Interviewer: A tryptophan sits in a loop at this site on the target, a SMI1/KNR4 family protein from an unclassified Verrucomicrobium. The binder is a nanobody, numbered sequentially along its chain.

The target sequence, possibly a single domain: MKVVASLFPPGANQDVIRAVRAVLPAAVPDDYFEFLARSDGGEVGFDEDDPAWFDCLQLYSSSEMLSLRSVFEELWPTFVVIGSDGGTQHLAYDMTAGEPWPLVMHLPGSGSTRVAATMTELAERYFRPVGEVIA

The starting nanobody: DVQLVESGGGVVQPGGSLRLSCVASGYPVSDLVMGWYRQAPGKEREKVAHILRSGLTVYADSAKGRFTISRDESKNTVYLQMNSLRPEDTAAYYCRAGFYYEPKVYWGQGTLVTVSS

Co-folded model of the target and the binder:
Amino acid sequence: MKVVASLFPPGANQDVIRAVRAVLPAAVPDDYFEFLARSDGGEVGFDEDDPAWFDCLQLYSSSEMLSLRSVFEELWPTFVVIGSDGGTQHLAYDMTAGEPWPLVMHLPGSGSTRVAATMTELAERYFRPVGEVIA
Amino acid sequence: DVQLVESGGGVVQPGGSLRLSCVASGYPVSDLVMGWYRQAPGKEREKVAHILRSGLTVYADSAKGRFTISRDESKNTVYLQMNSLRPEDTAAYYCRAGFYYEPKVYWGQGTLVTVSS
Repeated sequence: MKVVASLFPPGANQDVIRAVRAVLPAAVPDDYFEFLARSDGGEVGFDEDDPAWFDCLQLYSSSEMLSLRSVFEELWPTFVVIGSDGGTQHLAYDMTAGEPWPLVMHLPGSGSTRVAATMTELAERYFRPVGEVIA
Repeated sequence: DVQLVESGGGVVQPGGSLRLSCVASGYPVSDLVMGWYRQAPGKEREKVAHILRSGLTVYADSAKGRFTISRDESKNTVYLQMNSLRPEDTAAYYCRAGFYYEPKVYWGQGTLVTVSS
């Protein structure tokens, strides 16, 4: 599949990143926060036609994390939700796996599919410039 | 709850054009991932186009170069401009809304497009 749309905002400042750390579990890996320092969230779209796969990936900004974290923690306490496919799936750290927690696409009520071991891997694979082909 | 009402379907000759509309109520379209899907008889529902919260657009290969998704926030409406229509574009067309924070999608009831001579 190929990246057909992308938006990478400026990175969050360190005060904001400290605030996000304060509301998340301590075991959330550092490379998530390093990504937020480079890009405060993000949005990508792909030319994927397979209905069983996601064609869009959204990472919440630091301000969205601060406003949504308590709701996500209440509703989905075994996940740290950090994004969405813009549809029925969450992008989340799966706390039911051993640390370091993998990143999954979670379909509530159905199951999870592992998409990356780390935020660094996820970003290198999916959060890419328009025109790049993803395997 | 979000409610979606599609309109603009009809019968058109090959090479013709149609503009589909989807009026949303209950939530601003700028805060949703809006899209168009279609289902031909005997086939599975397939993506046609999405417009993301940021305004970025994503098209299925079958739609690229012929269809344009857009939105008008003042009317809370999403459009699909369909040009150079072909008989294989004959389908029921559905508007879809997804939230970025809720893992749920909403569907309209559909509008029928028939491309035939």

What surrounds that tryptophan?

Designer: Target Trp76 joins Thr88, His90 and Pro108 around Pro103 of the binder's CDR3 loop. The site also includes a helix bearing Glu64, Leu68 and Phe72, and strands that meet CDR2. All structures and outcomes here are computed, not measured, so the predicted effects on binding may be mistaken.

Interviewer: The first trial is Y100F/Y101E, in CDR3. How does it fare?

Designer: It is strongly disfavored by the calculation. Binder Tyr100 starts against target Tyr60 and Glu64, and Tyr101 against Leu68 and Phe72. After the swaps, no reliable binding arrangement emerges. Putting a charge on that hydrophobic patch is a plausible cause, though neither swap is tested alone.

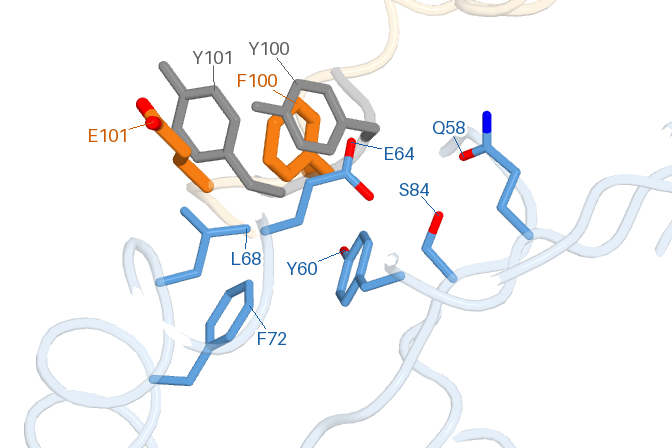
Y100F/Y101E near target Tyr60, Glu64, Leu68 and Phe72, with old side chains gray, new ones orange and target residues blue. In every panel, a dashed line is a polar contact in that particular model; the description keeps to bonds found in a majority of the models.

Interviewer: What about L52F/Y100F/K104V?

Designer: The calculation disfavors it. In CDR2, Phe52 touches target Glu43 and Cys56, as leucine does. Binder Phe100 reaches Leu68 but loses Glu64 and a backbone hydrogen bond to Ser84, while Val104 gives up the lysine's backbone bond to target Gly87. Those losses may outweigh a new bond from binder Asp61 to target Asp49.

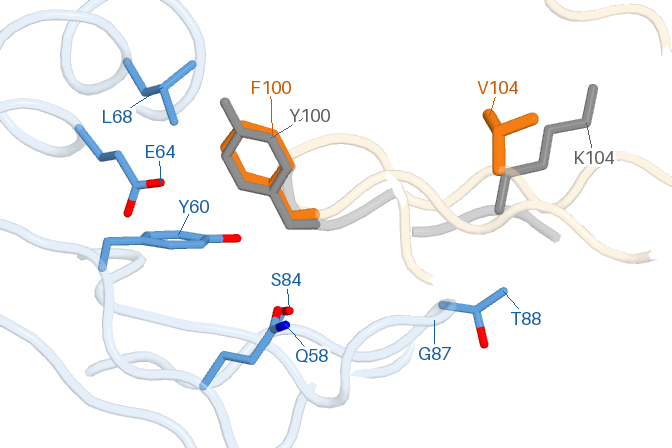
Y100F and K104V with target Tyr60, Leu68, Ser84 and Gly87.

Interviewer: And S54A/Y100F?

Designer: Strongly disfavored, with no dependable model of the complex. Ser54 in the binder's CDR2 hydrogen-bonds to target Glu43, and alanine lacks the hydroxyl for that. This may contribute, but Tyr100 changes too.

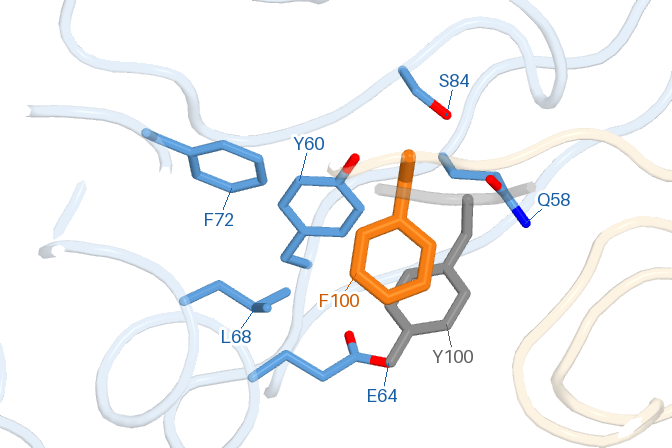
Y100F beside target Tyr60, Glu64 and Ser84.

Interviewer: How does L52F/V58F/Y100F do?

Designer: The calculation strongly disfavors this trio and cannot place the nanobody with confidence. Binder Leu52 originally lies on target Glu43 and Cys56, and Val58 on Val4 and Gly45. Two new rings in CDR2 might crowd each other, but there are no contacts to check that against.

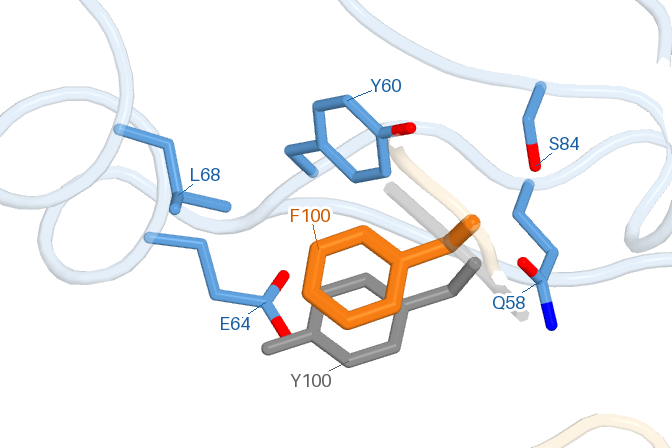
Y100F among target Gln58, Tyr60 and Glu64.

Interviewer: What happens with V33L/V58S?

Designer: It too is heavily disfavored, and its position on the target is uncertain. Leucine adds bulk where Val33, in the binder's CDR1, meets target Gly86. Serine removes hydrophobic surface facing target Val4 and Gly45. Either could be costly.

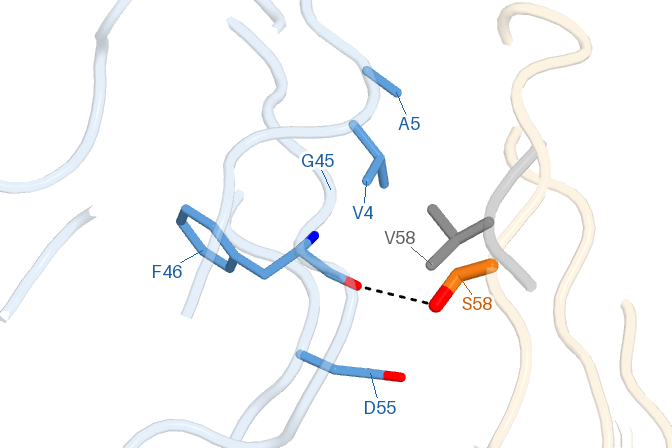
V58S near target Val4, Ala5 and Gly45.

Interviewer: Next is S54P/F99Y.

Designer: That pair is disfavored by a wide margin, again without a trustworthy complex. Binder Phe99 only grazes target Ser84, Gly86 and Gly87. Proline at 54 cannot donate a hydrogen bond to target Glu43 and restricts the backbone, so I suspect it more, without proof.

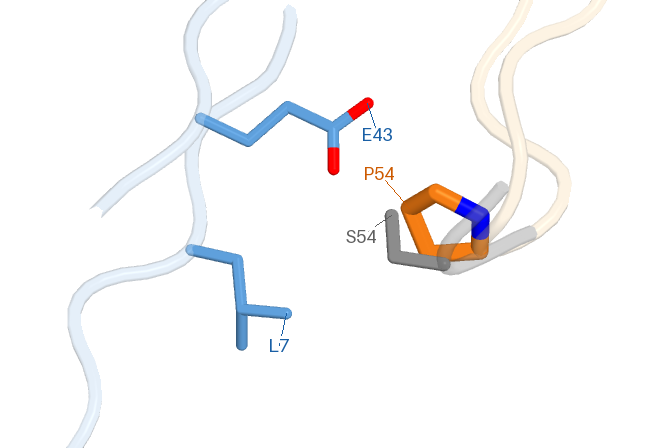
S54P beside target Leu7 and Glu43.

Interviewer: And V33N/S54K/R96Q?

Designer: The calculation comes out strongly against it. The swaps alter binder Val33 on target Gly86, Ser54 on Glu43, and CDR3's Arg96, which brushes Gly86 and Gly87. Lysine might seem suited to a glutamate, but no settled arrangement appears, and the contacts cannot explain why.

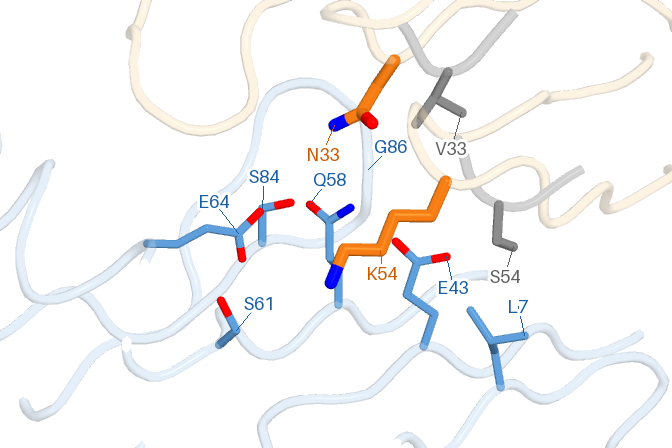
S54K and V33N with target Glu43, Gln58 and Gly86.

Interviewer: What does Y100F/E102L/K104V give?

Designer: It is favored by the calculation and becomes the best design so far. Binder Phe100 keeps the tyrosine's contacts, including backbone bonds to target Tyr60 and Ser84, and adds Leu68. Where Glu102 only skims target Gly87, Leu102 also lightly meets Leu75 and His90. Val104 loses the backbone bond to Gly87, but binder Arg53 gains a hydrogen bond to target Gln58, and Tyr101 a backbone bond to His90.

The disfavored L52F/Y100F/K104V shares two of these swaps, so the difference lies in adding Leu102, keeping Leu52, or both. Shedding a negative charge could well suit this acidic target.

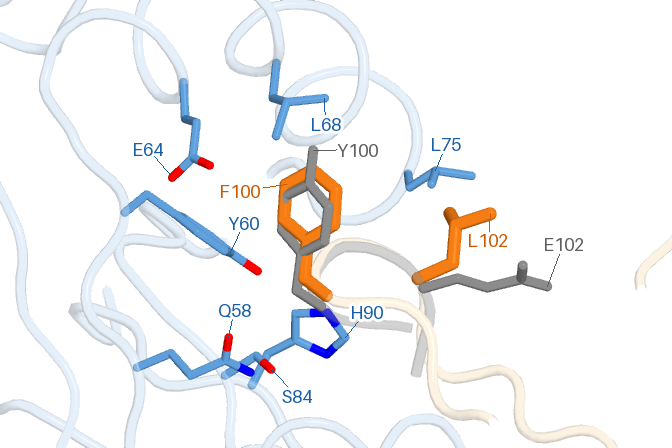
Y100F and E102L with target Tyr60, Leu68, Leu75 and His90.

Interviewer: Building on that design, what about R53G/R96Y?

Designer: Strongly disfavored, with no convincing placement. Glycine removes binder Arg53's salt bridge to target Glu64 and its bond to Gln58. Tyrosine at 96 takes away another positive charge, near target Gly86 and Gly87.

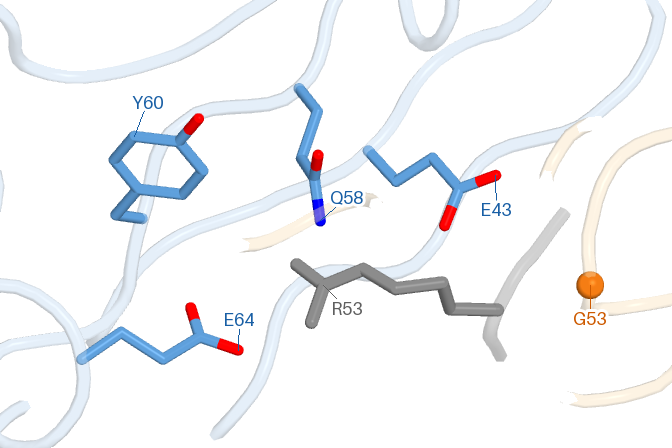
R53G near target Gln58 and Glu64.

Interviewer: And R53V/R96F at the same positions?

Designer: The calculation disfavors that heavily as well, leaving the complex unresolved. Valine cannot pair with target Glu64 either, and phenylalanine is uncharged. The two trials suggest that at least one arginine matters, without saying which.

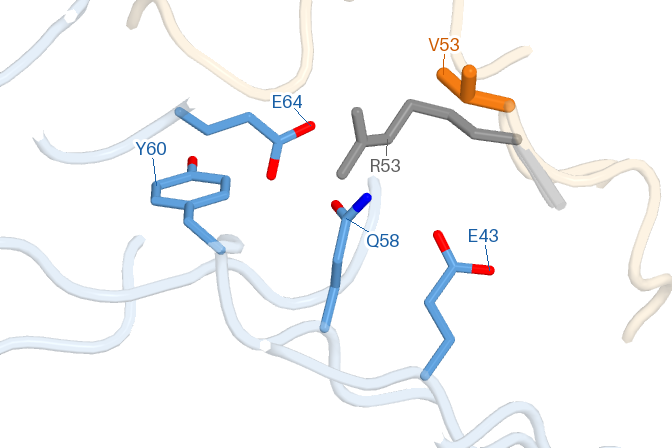
R53V facing target Gln58 and Glu64.

Interviewer: How does V33N/V58F come out?

Designer: The calculation favors it, making it the best design so far. Binder Asn33 trades valine's contact with target Gly86 for a hydrogen bond to Gln58. Phe58 retains target Val4 and Gly45 and extends to Ala5 and Cys56, apparently covering the strands more fully.

There are costs. Binder Arg53 loses its bond to Gln58, Ser54 and Phe100 lose backbone bonds to Glu43 and Ser84 respectively, and binder Asp61 comes close to the like-charged target Asp47. Both swaps carry forward, sharing the credit. Each also appears in a strongly disfavored combination, so context seems to matter.

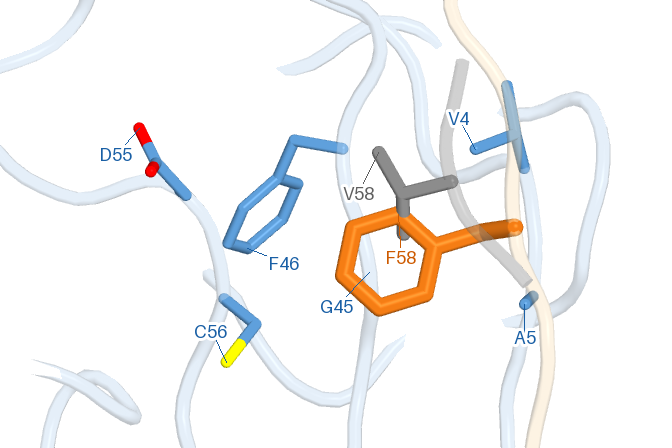
V58F against target Val4, Ala5, Gly45 and Cys56.

Interviewer: What about L52F/F100Y on that background?

Designer: It is neither favored nor disfavored, so the best design so far stands. Binder Phe52 exchanges target Gln58 for Val44. Tyr100 keeps Glu64 and the backbone bond to Tyr60 but packs less widely, and binder Arg96 loses a bond it now makes to the Gly86 backbone. Since rings at both 52 and 58 fit here, crowding alone is a poor explanation for the L52F/V58F/Y100F result.

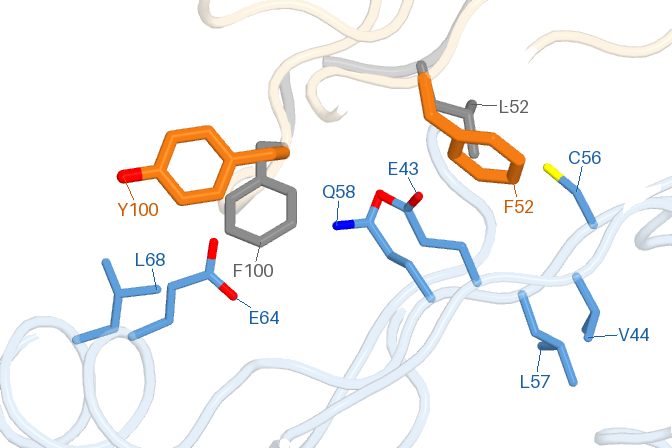
L52F/F100Y with target Glu43, Val44, Cys56 and Glu64.

Interviewer: And S54R/V105L?

Designer: The calculation is essentially indifferent, and neither swap is kept. Binder Arg54 replaces serine's hydrogen bond to target Glu43 with packing against Leu7 and Glu43 and a salt bridge to Glu64, perhaps an even trade. In CDR3, Leu105 rests on target Gly87 and Thr88 just as valine does. So serine at 54 is not indispensable.

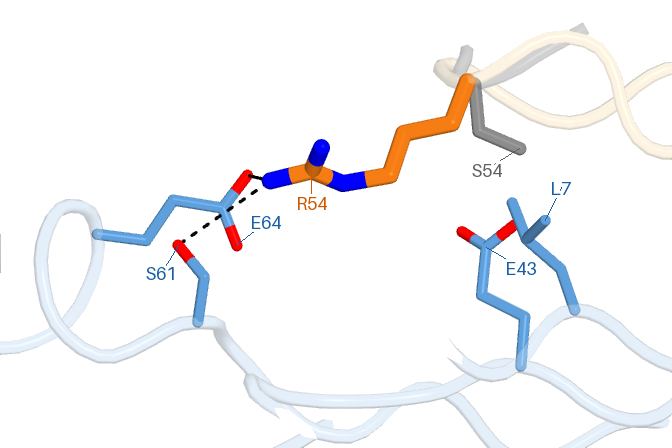
S54R among target Leu7, Glu43 and Glu64.

Interviewer: What does R96K/V105S do?

Designer: This pair is disfavored by the calculation. Binder Lys96 keeps the charge but loses arginine's bond to the target Gly86 backbone, finding no lasting contact. Ser105 only brushes Gly87 and Thr88, where valine sits snugly. Both probably loosen the hold on that loop.

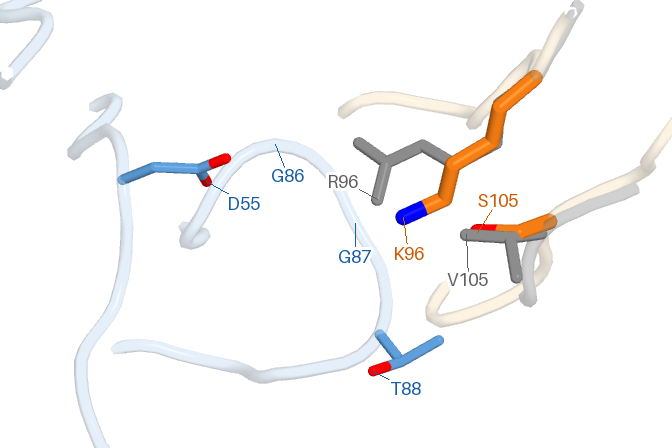
R96K/V105S near target Gly86, Gly87 and Thr88.

Interviewer: And L56D/F100M?

Designer: Strongly disfavored, with no credible complex. Leu56 in the binder's CDR2 covers target Ala5, Ser6, Leu7 and Glu43, so aspartate would remove hydrophobic packing and put one acid beside another. Methionine at 100 also gives up the ring lying against target Gln58, Tyr60 and Glu64. The two effects cannot be separated.

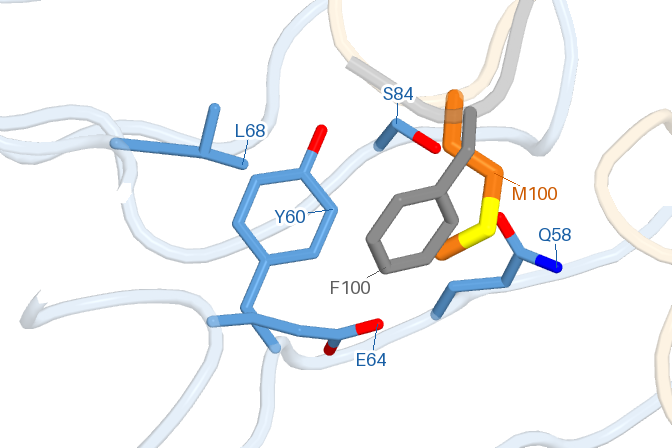
F100M beside target Gln58, Tyr60 and Glu64.

Interviewer: Which design is best overall?

Designer: The one carrying V33N/V58F/Y100F/E102L/K104V. The calculation favors it strongly over the start and models its interface with confidence.

Its sequence: DVQLVESGGGVVQPGGSLRLSCVASGYPVSDLNMGWYRQAPGKEREKVAHILRSGLTFYADSAKGRFTISRDESKNTVYLQMNSLRPEDTAAYYCRAGFFYLPVVYWGQGTLVTVSS

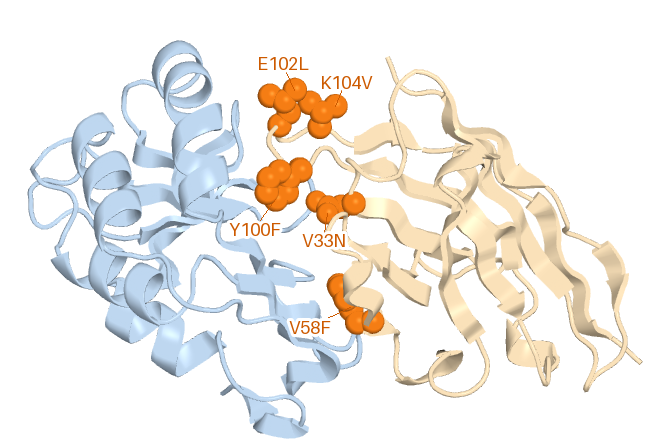
The whole final complex, with the target pale blue, the binder pale orange and side chains that differ from the start as orange spheres.

Interviewer: So what does this target want from a binder?

Designer: The predictions favor hydrophobic coverage in two areas. In CDR2, binder Leu52, Leu56 and Phe58 cover the target strands around Val4, Ala5, Glu43 and Cys56. In CDR3, they favor an aromatic ring at 100 by target Tyr60, Tyr101 on Leu68 and Phe72, and valine or leucine at 105 on Gly87 and Thr88. Leu102 and Val104 belong to the favored set, though their contacts are light.

Polar partners complete the modelled interface: binder Asn33 for target Gln58, Arg53 for Glu64, serine or arginine at 54 beside Glu43, and Arg96 for the Gly86 backbone. Framework Lys47, paired with target Asp55, and Pro103, on Trp76, are never varied, so their importance rests on contacts alone.

The predictions argue against acids at binder 56 or 101, serine at 58 or 105, and removing both arginines at 53 and 96. Every trial combines swaps, so these preferences are firmer for the combinations than for any single residue.